Nanobody changes at the interface with a Flavobacterium cystatin domain-containing protein

Target sequence: MSNQTLASLEPIVGGWSEFQKLTVEDLLVFNKALEGYVGVKYTPTKVAIQIVAGTNYRFRCTASVPPYDDAYESVVKIIKPLEGDPYVVKITRI

Starting nanobody (VHH): DVQLVESGGGLVQPGGSLRLSCAASESISSKNAMAWYRQGPGEQRELVAVIGIWDIIVYADSVKGRFTISRDNAKNMVYLLMSNLRPEDTAVYYCNRDGTPPWGQGTQVTVSS

The two are predicted to dock like this:
């Protein structure tokens, strides 16, 4: 970040990161957004983030319906606004 | 309101082990994340381990391979098994749902030779 004495107070619009391992903070966001989701077990394996006013997330997940072992891949898209709880925008099977 | 009571801390030598316990006053469902935080002297509280829905677990890099989070929803208990403890693990340890109040009093862990 180019450091100016007038550091930006505005939201920074950024590109998407590479997919990377989850931090503990990423998992908390994931779990908060998926509160109330039942039936399908989404196991996040990687995450990409985009810093905007808040943070946008793309969680790459394996998906299955316990007790069955069959699994498929999905992307769970989550928005974490500056204020308020994160929420699921879309789940896309890939 | 959920009340959280941490216990199991103490003084231990480097390389030692401790098991922390967290008793919750309300049921913990498999839909809730539970987490352990720690706050060292003069430091901000930091997140060290999360157990989420379906018991999916992530650890902070500083404790990965040494700490094990688990829970028993029937008993409203969350645990942190700490192994191969180091002086930098010295902190007050707290359990919490999602990093929001209320916080318990925590349990002190001191790793000293």
């Amino acid at each position: 970040m180019s450091n100016q004495t007038l550091a930006s107070l505005e939201p920074i619009v950024g590109g998407w990161s590479e997919f990377q391992k989850l931090t503990v903070e990423d998992l908390l966001v994931f779990n908060k957004a998926l509160e109330g989701y039942v039936g399908v077990k989404y196991t996040p394996t990687k995450v990409a983030i985009q810093i905007v006013a808040g943070t946008n997330y793309r969680f790459r997940c394996t998906a299955s319906v316990p007790p069955y072992d069959d699994a498929y891949e999905s992307v769970v898209k989550i928005i974490k606004p500056l204020e308020g709880d994160p929420y699921v925008v879309k789940i896309t099977r890939i | 309101d959920v009340q959280l009571v941490e216990s199991g801390g103490g003084l231990v030598q480097p390389g030692g082990s401790l098991r922390l316990s967290c008793a919750a006053s309300e049921s913990i469902s498999s839909k809730n994340a539970m987490a352990w935080y720690r706050q060292g002297p003069g430091e901000q509280r930091e997140l060290v381990a999360v157990i989420g829905i379906w018991d999916i677990i992530v650890y902070a890099d500083s404790v990965k391979g040494r700490f094990t989070i688990s829970r028993d929803n029937a008993k409203n208990m969350v645990y942190l098994l700490m192994s191969n403890l180091r002086p930098e693990d010295t902190a007050v340890y707290y359990c919490n749902r999602d990093g929001t109040p209320p916080w318990g009093q925590g349990t002190q862990v001191t790793v000293s030779s």

Residues are numbered sequentially along each chain, not by an antibody scheme. The site centres on a helical stretch of the target that presents hydrophobic V24, L27 and L28 beside polar N31 and K32, and extends to strand residues K41, T43 and P44. The starting binder covers it mainly with CDR2, joined by CDR1, CDR3 and the framework.

All structures and outcomes here come from computation, and none has been measured. Each round changes the parent, meaning the best design so far.

Round 1. I57F/D98E seems, in the model, to diminish affinity sharply. In the parent, CDR2 residue I57 only grazes target L27, while D98 in CDR3 forms a salt bridge with target K32. Glutamate keeps the charge but is longer, and phenylalanine adds bulk. No reliable pose emerges to show which is responsible, and both are discarded.

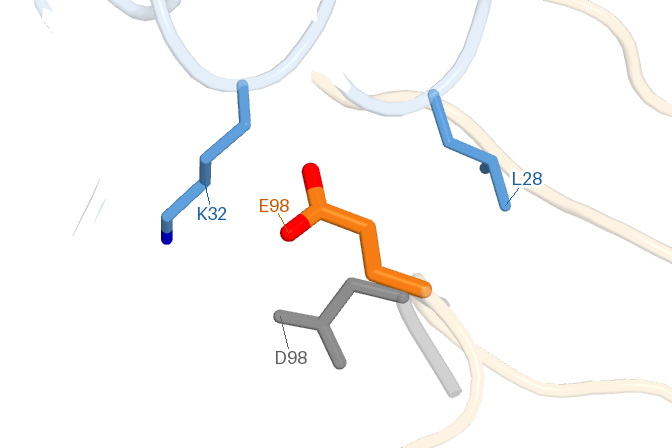
D98E near target L28 and K32, with the old side chain gray, the new one orange and target residues blue. Dashes in these pictures mark polar contacts in a single prediction; a bond that most other predictions lack is treated as absent in the text.

Round 2. Incorporating I53M/T100K is predicted to boost affinity. In CDR2, M53 keeps isoleucine's backbone hydrogen bond with target N31 and adds packing against N31 and L34, plausibly because its unbranched chain reaches farther. In CDR3, K100 forms a salt bridge with target D85, where threonine had no stable contact. Either change could supply the gain, and the pair becomes the parent.

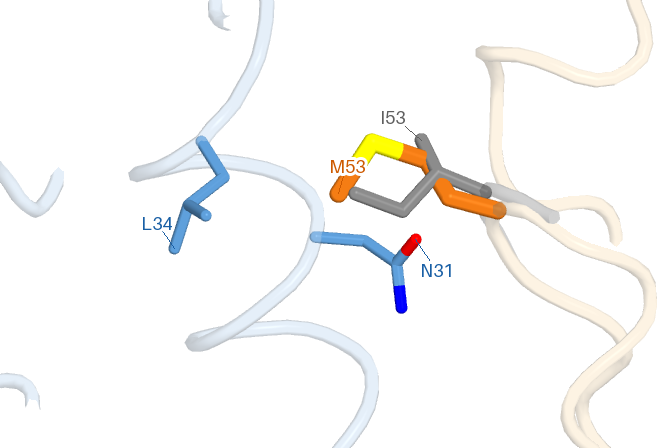
I53M beside target N31 and L34.

Round 3. Versus the parent, V50D/V58I is predicted to be a much weaker binder. The parent's CDR2 valines cover a hydrophobic patch on the target: V50 meets V24, L27 and L28, and V58 meets L22, T23, V24 and L27. Burying aspartate there is probably costly, but the variant has no dependable pose and I58 may contribute. The valines stay.

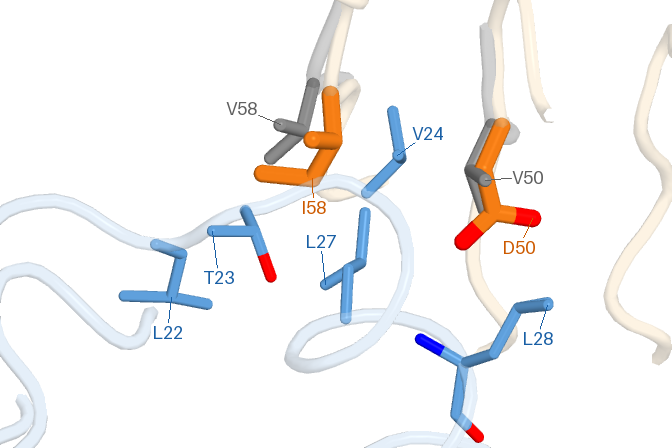
V50D/V58I laid onto the parent's pose, with target L22, T23, V24, L27 and L28.

Round 4. M53Y seems to diminish predicted affinity. Tyrosine retains the backbone hydrogen bond with target N31 and the packing on L34, and newly reaches target F30 and the Y42 backbone. However, it gives up methionine's packing on N31. The rigid ring may fit less well despite its added contacts, and M53 is kept.

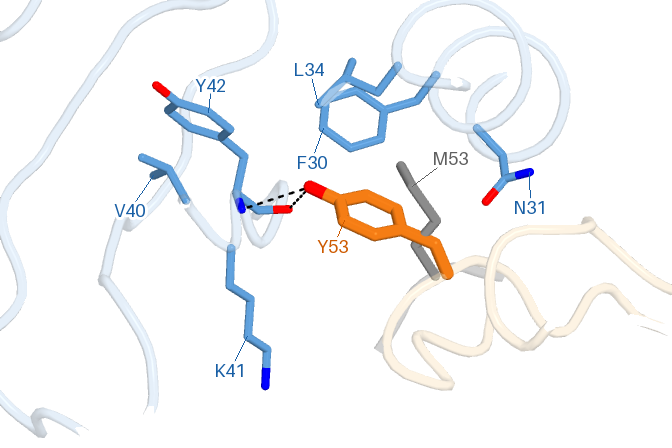
M53Y among target F30, N31, L34 and Y42.

Round 5. Incorporating G52H/I57L is expected to reduce affinity greatly. Both CDR2 positions make only light contact in the parent, G52 with target L27 and N31, and I57 with L27. Histidine may not fit the space that glycine leaves, although without a credible pose this cannot be separated from the leucine's effect. Neither is adopted.

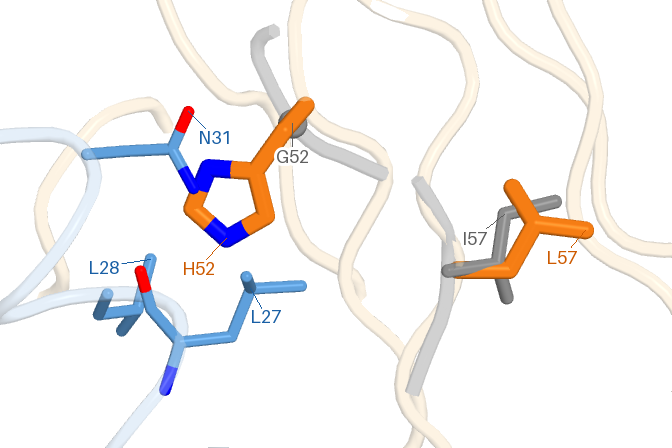
G52H/I57L laid onto the parent's pose, near target L27, L28 and N31.

Round 6. Versus the parent, K31Q is the stronger binder by prediction. The CDR1 lysine only brushes target V38. Q31 makes a backbone hydrogen bond with target N31 and also bonds to the backbone of loop residues G36 and Y37. A neutral amide, able to donate and accept hydrogen bonds, appears well suited to this loop. Q31 is carried forward.

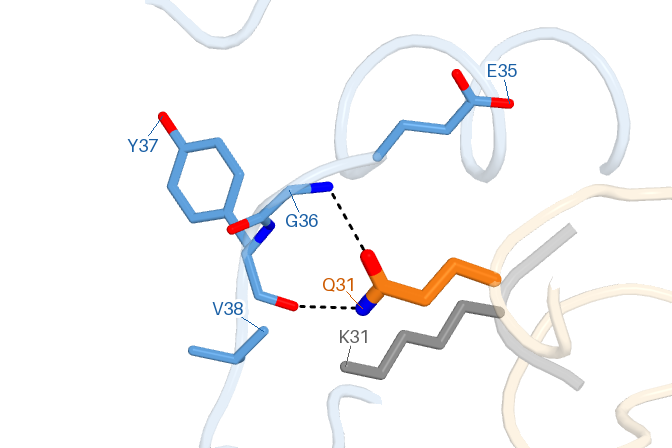
K31Q beside target E35, G36, Y37 and V38.

Round 7. A33L/W54Y seems to diminish modelled affinity severely. In the parent, the small A33 of CDR1 rests on target N31, and W54 of CDR2 lies against target K41 and P66. Leucine could crowd the helix, and tyrosine offers a smaller ring surface. The variant gives no trustworthy pose to distinguish these causes and is dropped.

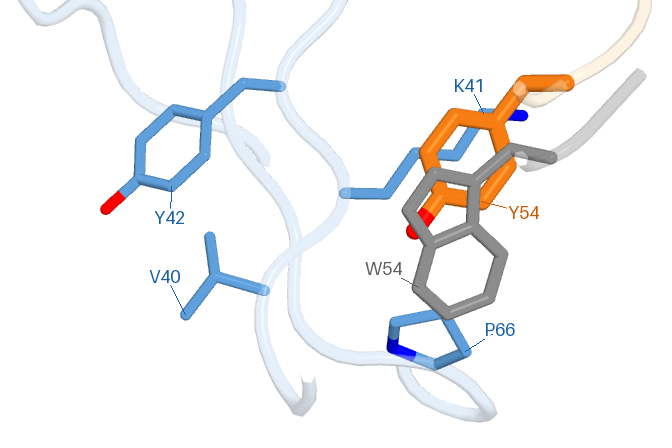
W54Y near target V40, K41, Y42 and P66.

Round 8. Incorporating W54I is predicted to reduce affinity steeply. This change alone leaves the complex without a reliable pose. Tryptophan's broad, flat ring probably covers target P66 and the aliphatic part of K41 in a way that a compact hydrophobic side chain cannot. W54 stays.

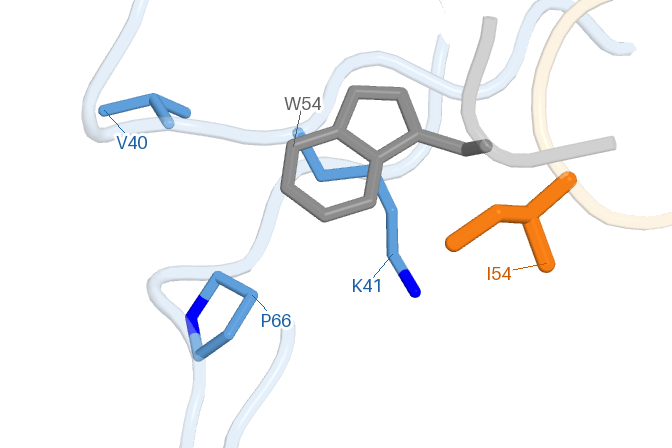
W54I near target V40, K41 and P66.

Round 9. Versus the parent, V58T/D98Y is expected to bind far more weakly. The more polar T58 still touches target T23 and V24 but loses L22 and L27. Y98 trades the salt bridge with target K32 for packing on N31, K32 and E35 and a hydrogen bond to E35. Elsewhere, binder Q31 loses its bonds to target N31 and G36, and binder N32 its bond to E35. These losses apparently outweigh the new contacts, and the parent stands.

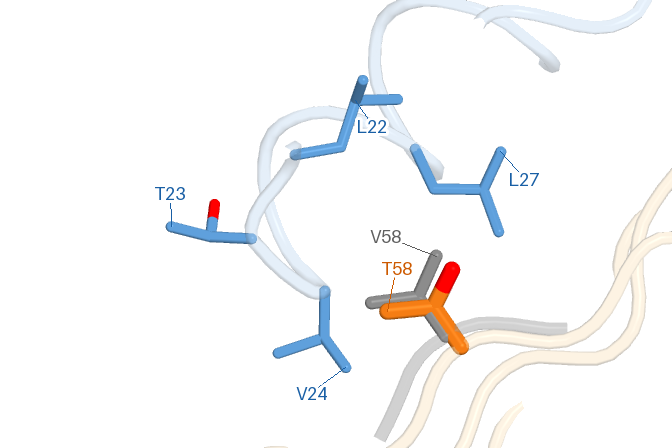
V58T against target L22, T23, V24 and L27.

Round 10. R97K/K100R seems to enhance predicted affinity. CDR3 position 97 has no stable target contact with either residue. K100 by now only skims target D85, whereas R100 forms a salt bridge with it and packs on target K32 despite their like charges. Binder D98 also gains packing on K32, while binder N32 loses its hydrogen bond to target E35. Arginine's reach is a plausible cause, though it is not isolated. Both changes enter the parent.

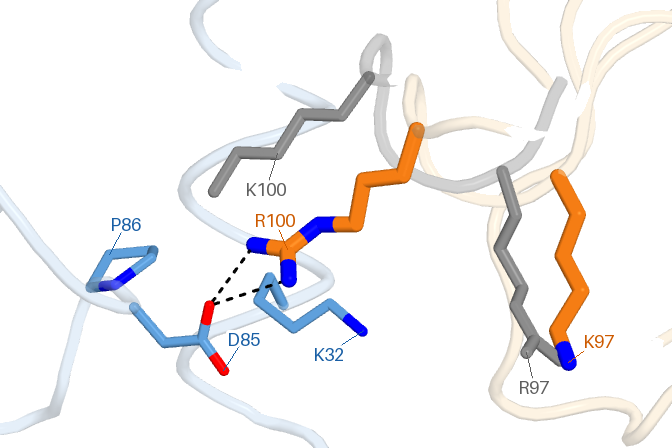
R97K/K100R with target K32, D85 and P86.

Round 11. Incorporating Y59M is not expected to alter affinity appreciably. Tyrosine and methionine at this CDR2 position both make only glancing contact with target V24, suggesting that the ring contributes little. The parent keeps Y59.

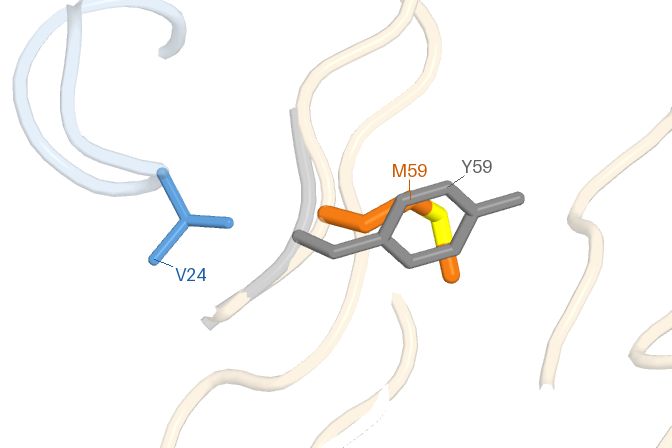
Y59M near target V24.

Round 12. Versus the parent, I57P/G99A is computed to be a far weaker binder. The parent's I57 and CDR3 residue G99 lie lightly against target L27 and L28, respectively. Introducing proline and removing glycine both restrict the backbone, so loop distortion is possible, but there is no dependable pose to confirm it. Both are discarded.

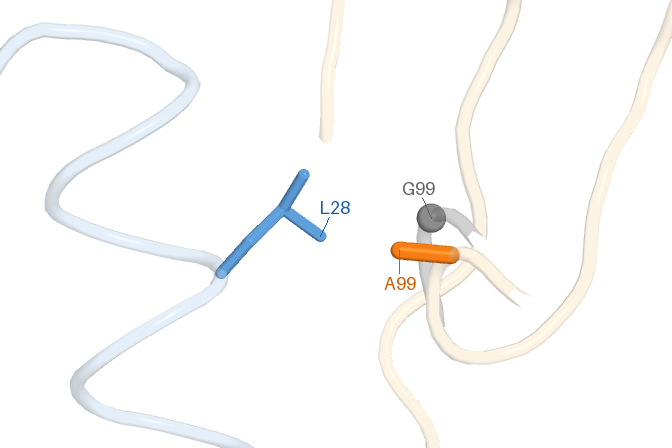
G99A near target L28.

Round 13. W54T/R100A seems, by computation, to diminish affinity markedly. Neither small replacement holds a stable contact, so W54's packing on target K41 and P66 disappears along with R100's contacts to target K32 and D85. The pose shifts, binder Q31 loses its bond to target G36, and binder I56 leaves target T43 and P44. The original residues may act as anchors, and both are retained.

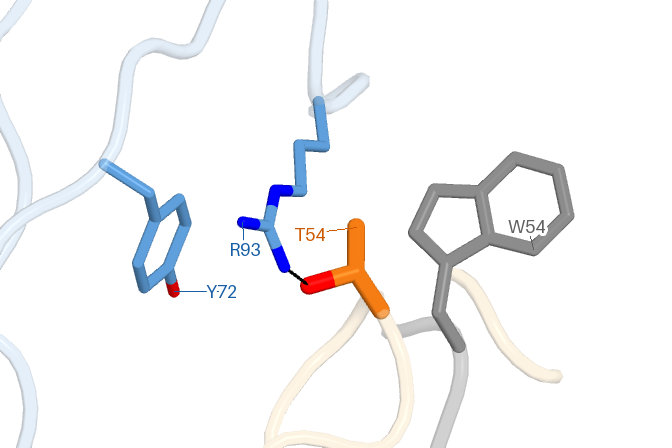
W54T with the parent binder laid onto the new pose, showing target Y72 and R93.

Round 14. Incorporating M53I/R100T is predicted to reduce affinity substantially. Here I53 makes the same contacts as methionine with target N31 and L34, so that packing does not require an unbranched chain. T100 loses arginine's hold on target K32 and D85, and binder Q31 loses its bonds to target N31, G36 and Y37. The contacts point toward position 100, without isolating it. The parent is unchanged.

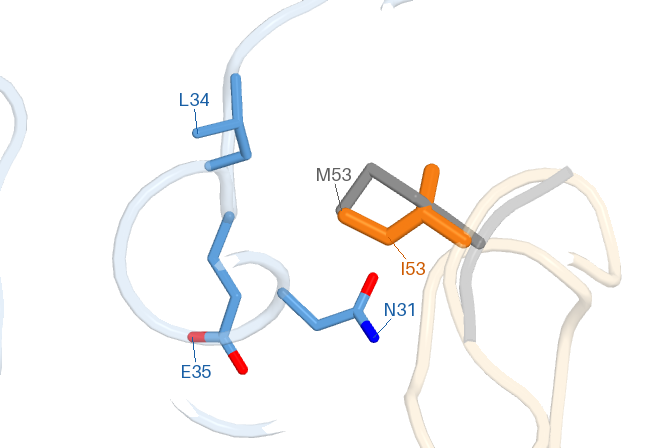
M53I beside target N31, L34 and E35.

Round 15. Versus the parent, G52L/V58L is the weaker binder in the model. L52 packs on target L27 and N31, which glycine only grazed, while L58 keeps target V24 and L27 but loses L22 and T23. Binder N32 and M53 gain contact with target E35, and I56 with target K41. However, framework L47 loses target E25 and L28, and binder V50 loses target V24. The added bulk may lift the binder off the hydrophobic patch, and the pair is dropped.

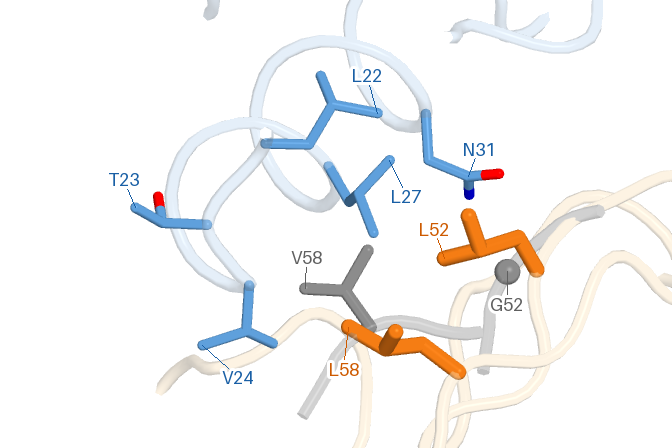
G52L/V58L against target L22, T23, V24, L27 and N31.

Round 16. Y59R seems to leave predicted affinity about intact. Arginine, like tyrosine, only brushes target V24, so this peripheral position appears to tolerate a positive charge. Y59 is retained.

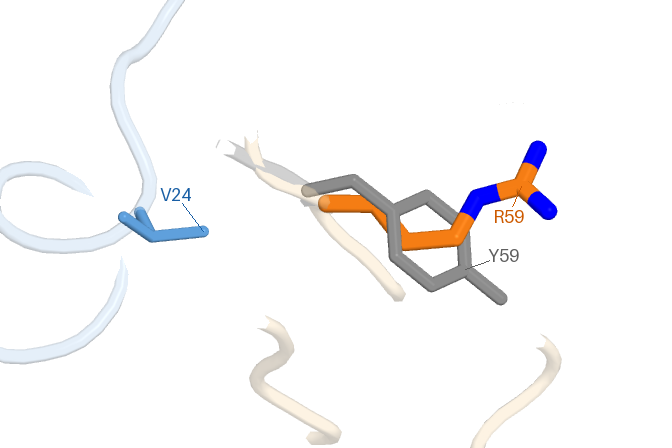
Y59R near target V24.

The best design is the round 10 variant, which differs from the start by K31Q/I53M/R97K/T100R. Its interface is modelled with confidence, and it is predicted to bind far better than the starting nanobody.

Final sequence: DVQLVESGGGLVQPGGSLRLSCAASESISSQNAMAWYRQGPGEQRELVAVIGMWDIIVYADSVKGRFTISRDNAKNMVYLLMSNLRPEDTAVYYCNKDGRPPWGQGTQVTVSS

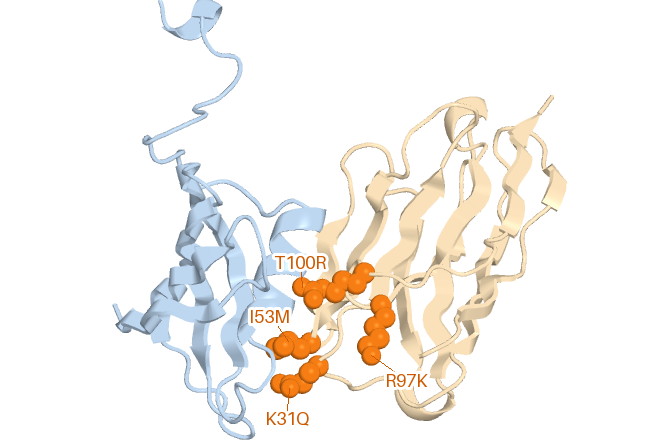
The whole final complex, with the target pale blue, the binder pale orange and side chains that differ from the start as orange spheres.

Against this target, the predictions favor a close hydrophobic fit over V24, L27 and L28, supplied by binder L47, V50 and V58, with I56 extending to target T43 and P44. They favor tryptophan at binder position 54 against target K41 and P66, and methionine over tyrosine at 53 beside target N31 and L34. Among the polar contacts, they favor glutamine at 31 for the target's G36–Y37 backbone, aspartate at 98 for target K32, and a long basic side chain at 100, arginine in the best design, for target D85. Binder position 59 appears tolerant.

The predictions argue against replacing W54 with isoleucine and, less certainly because these changes came in pairs, against polar or larger residues on the hydrophobic patch, added bulk at binder A33, G52 or G99, changes to I57 or D98, and short side chains at 100. New contacts are not favored when they come at the expense of those that already seat the binder.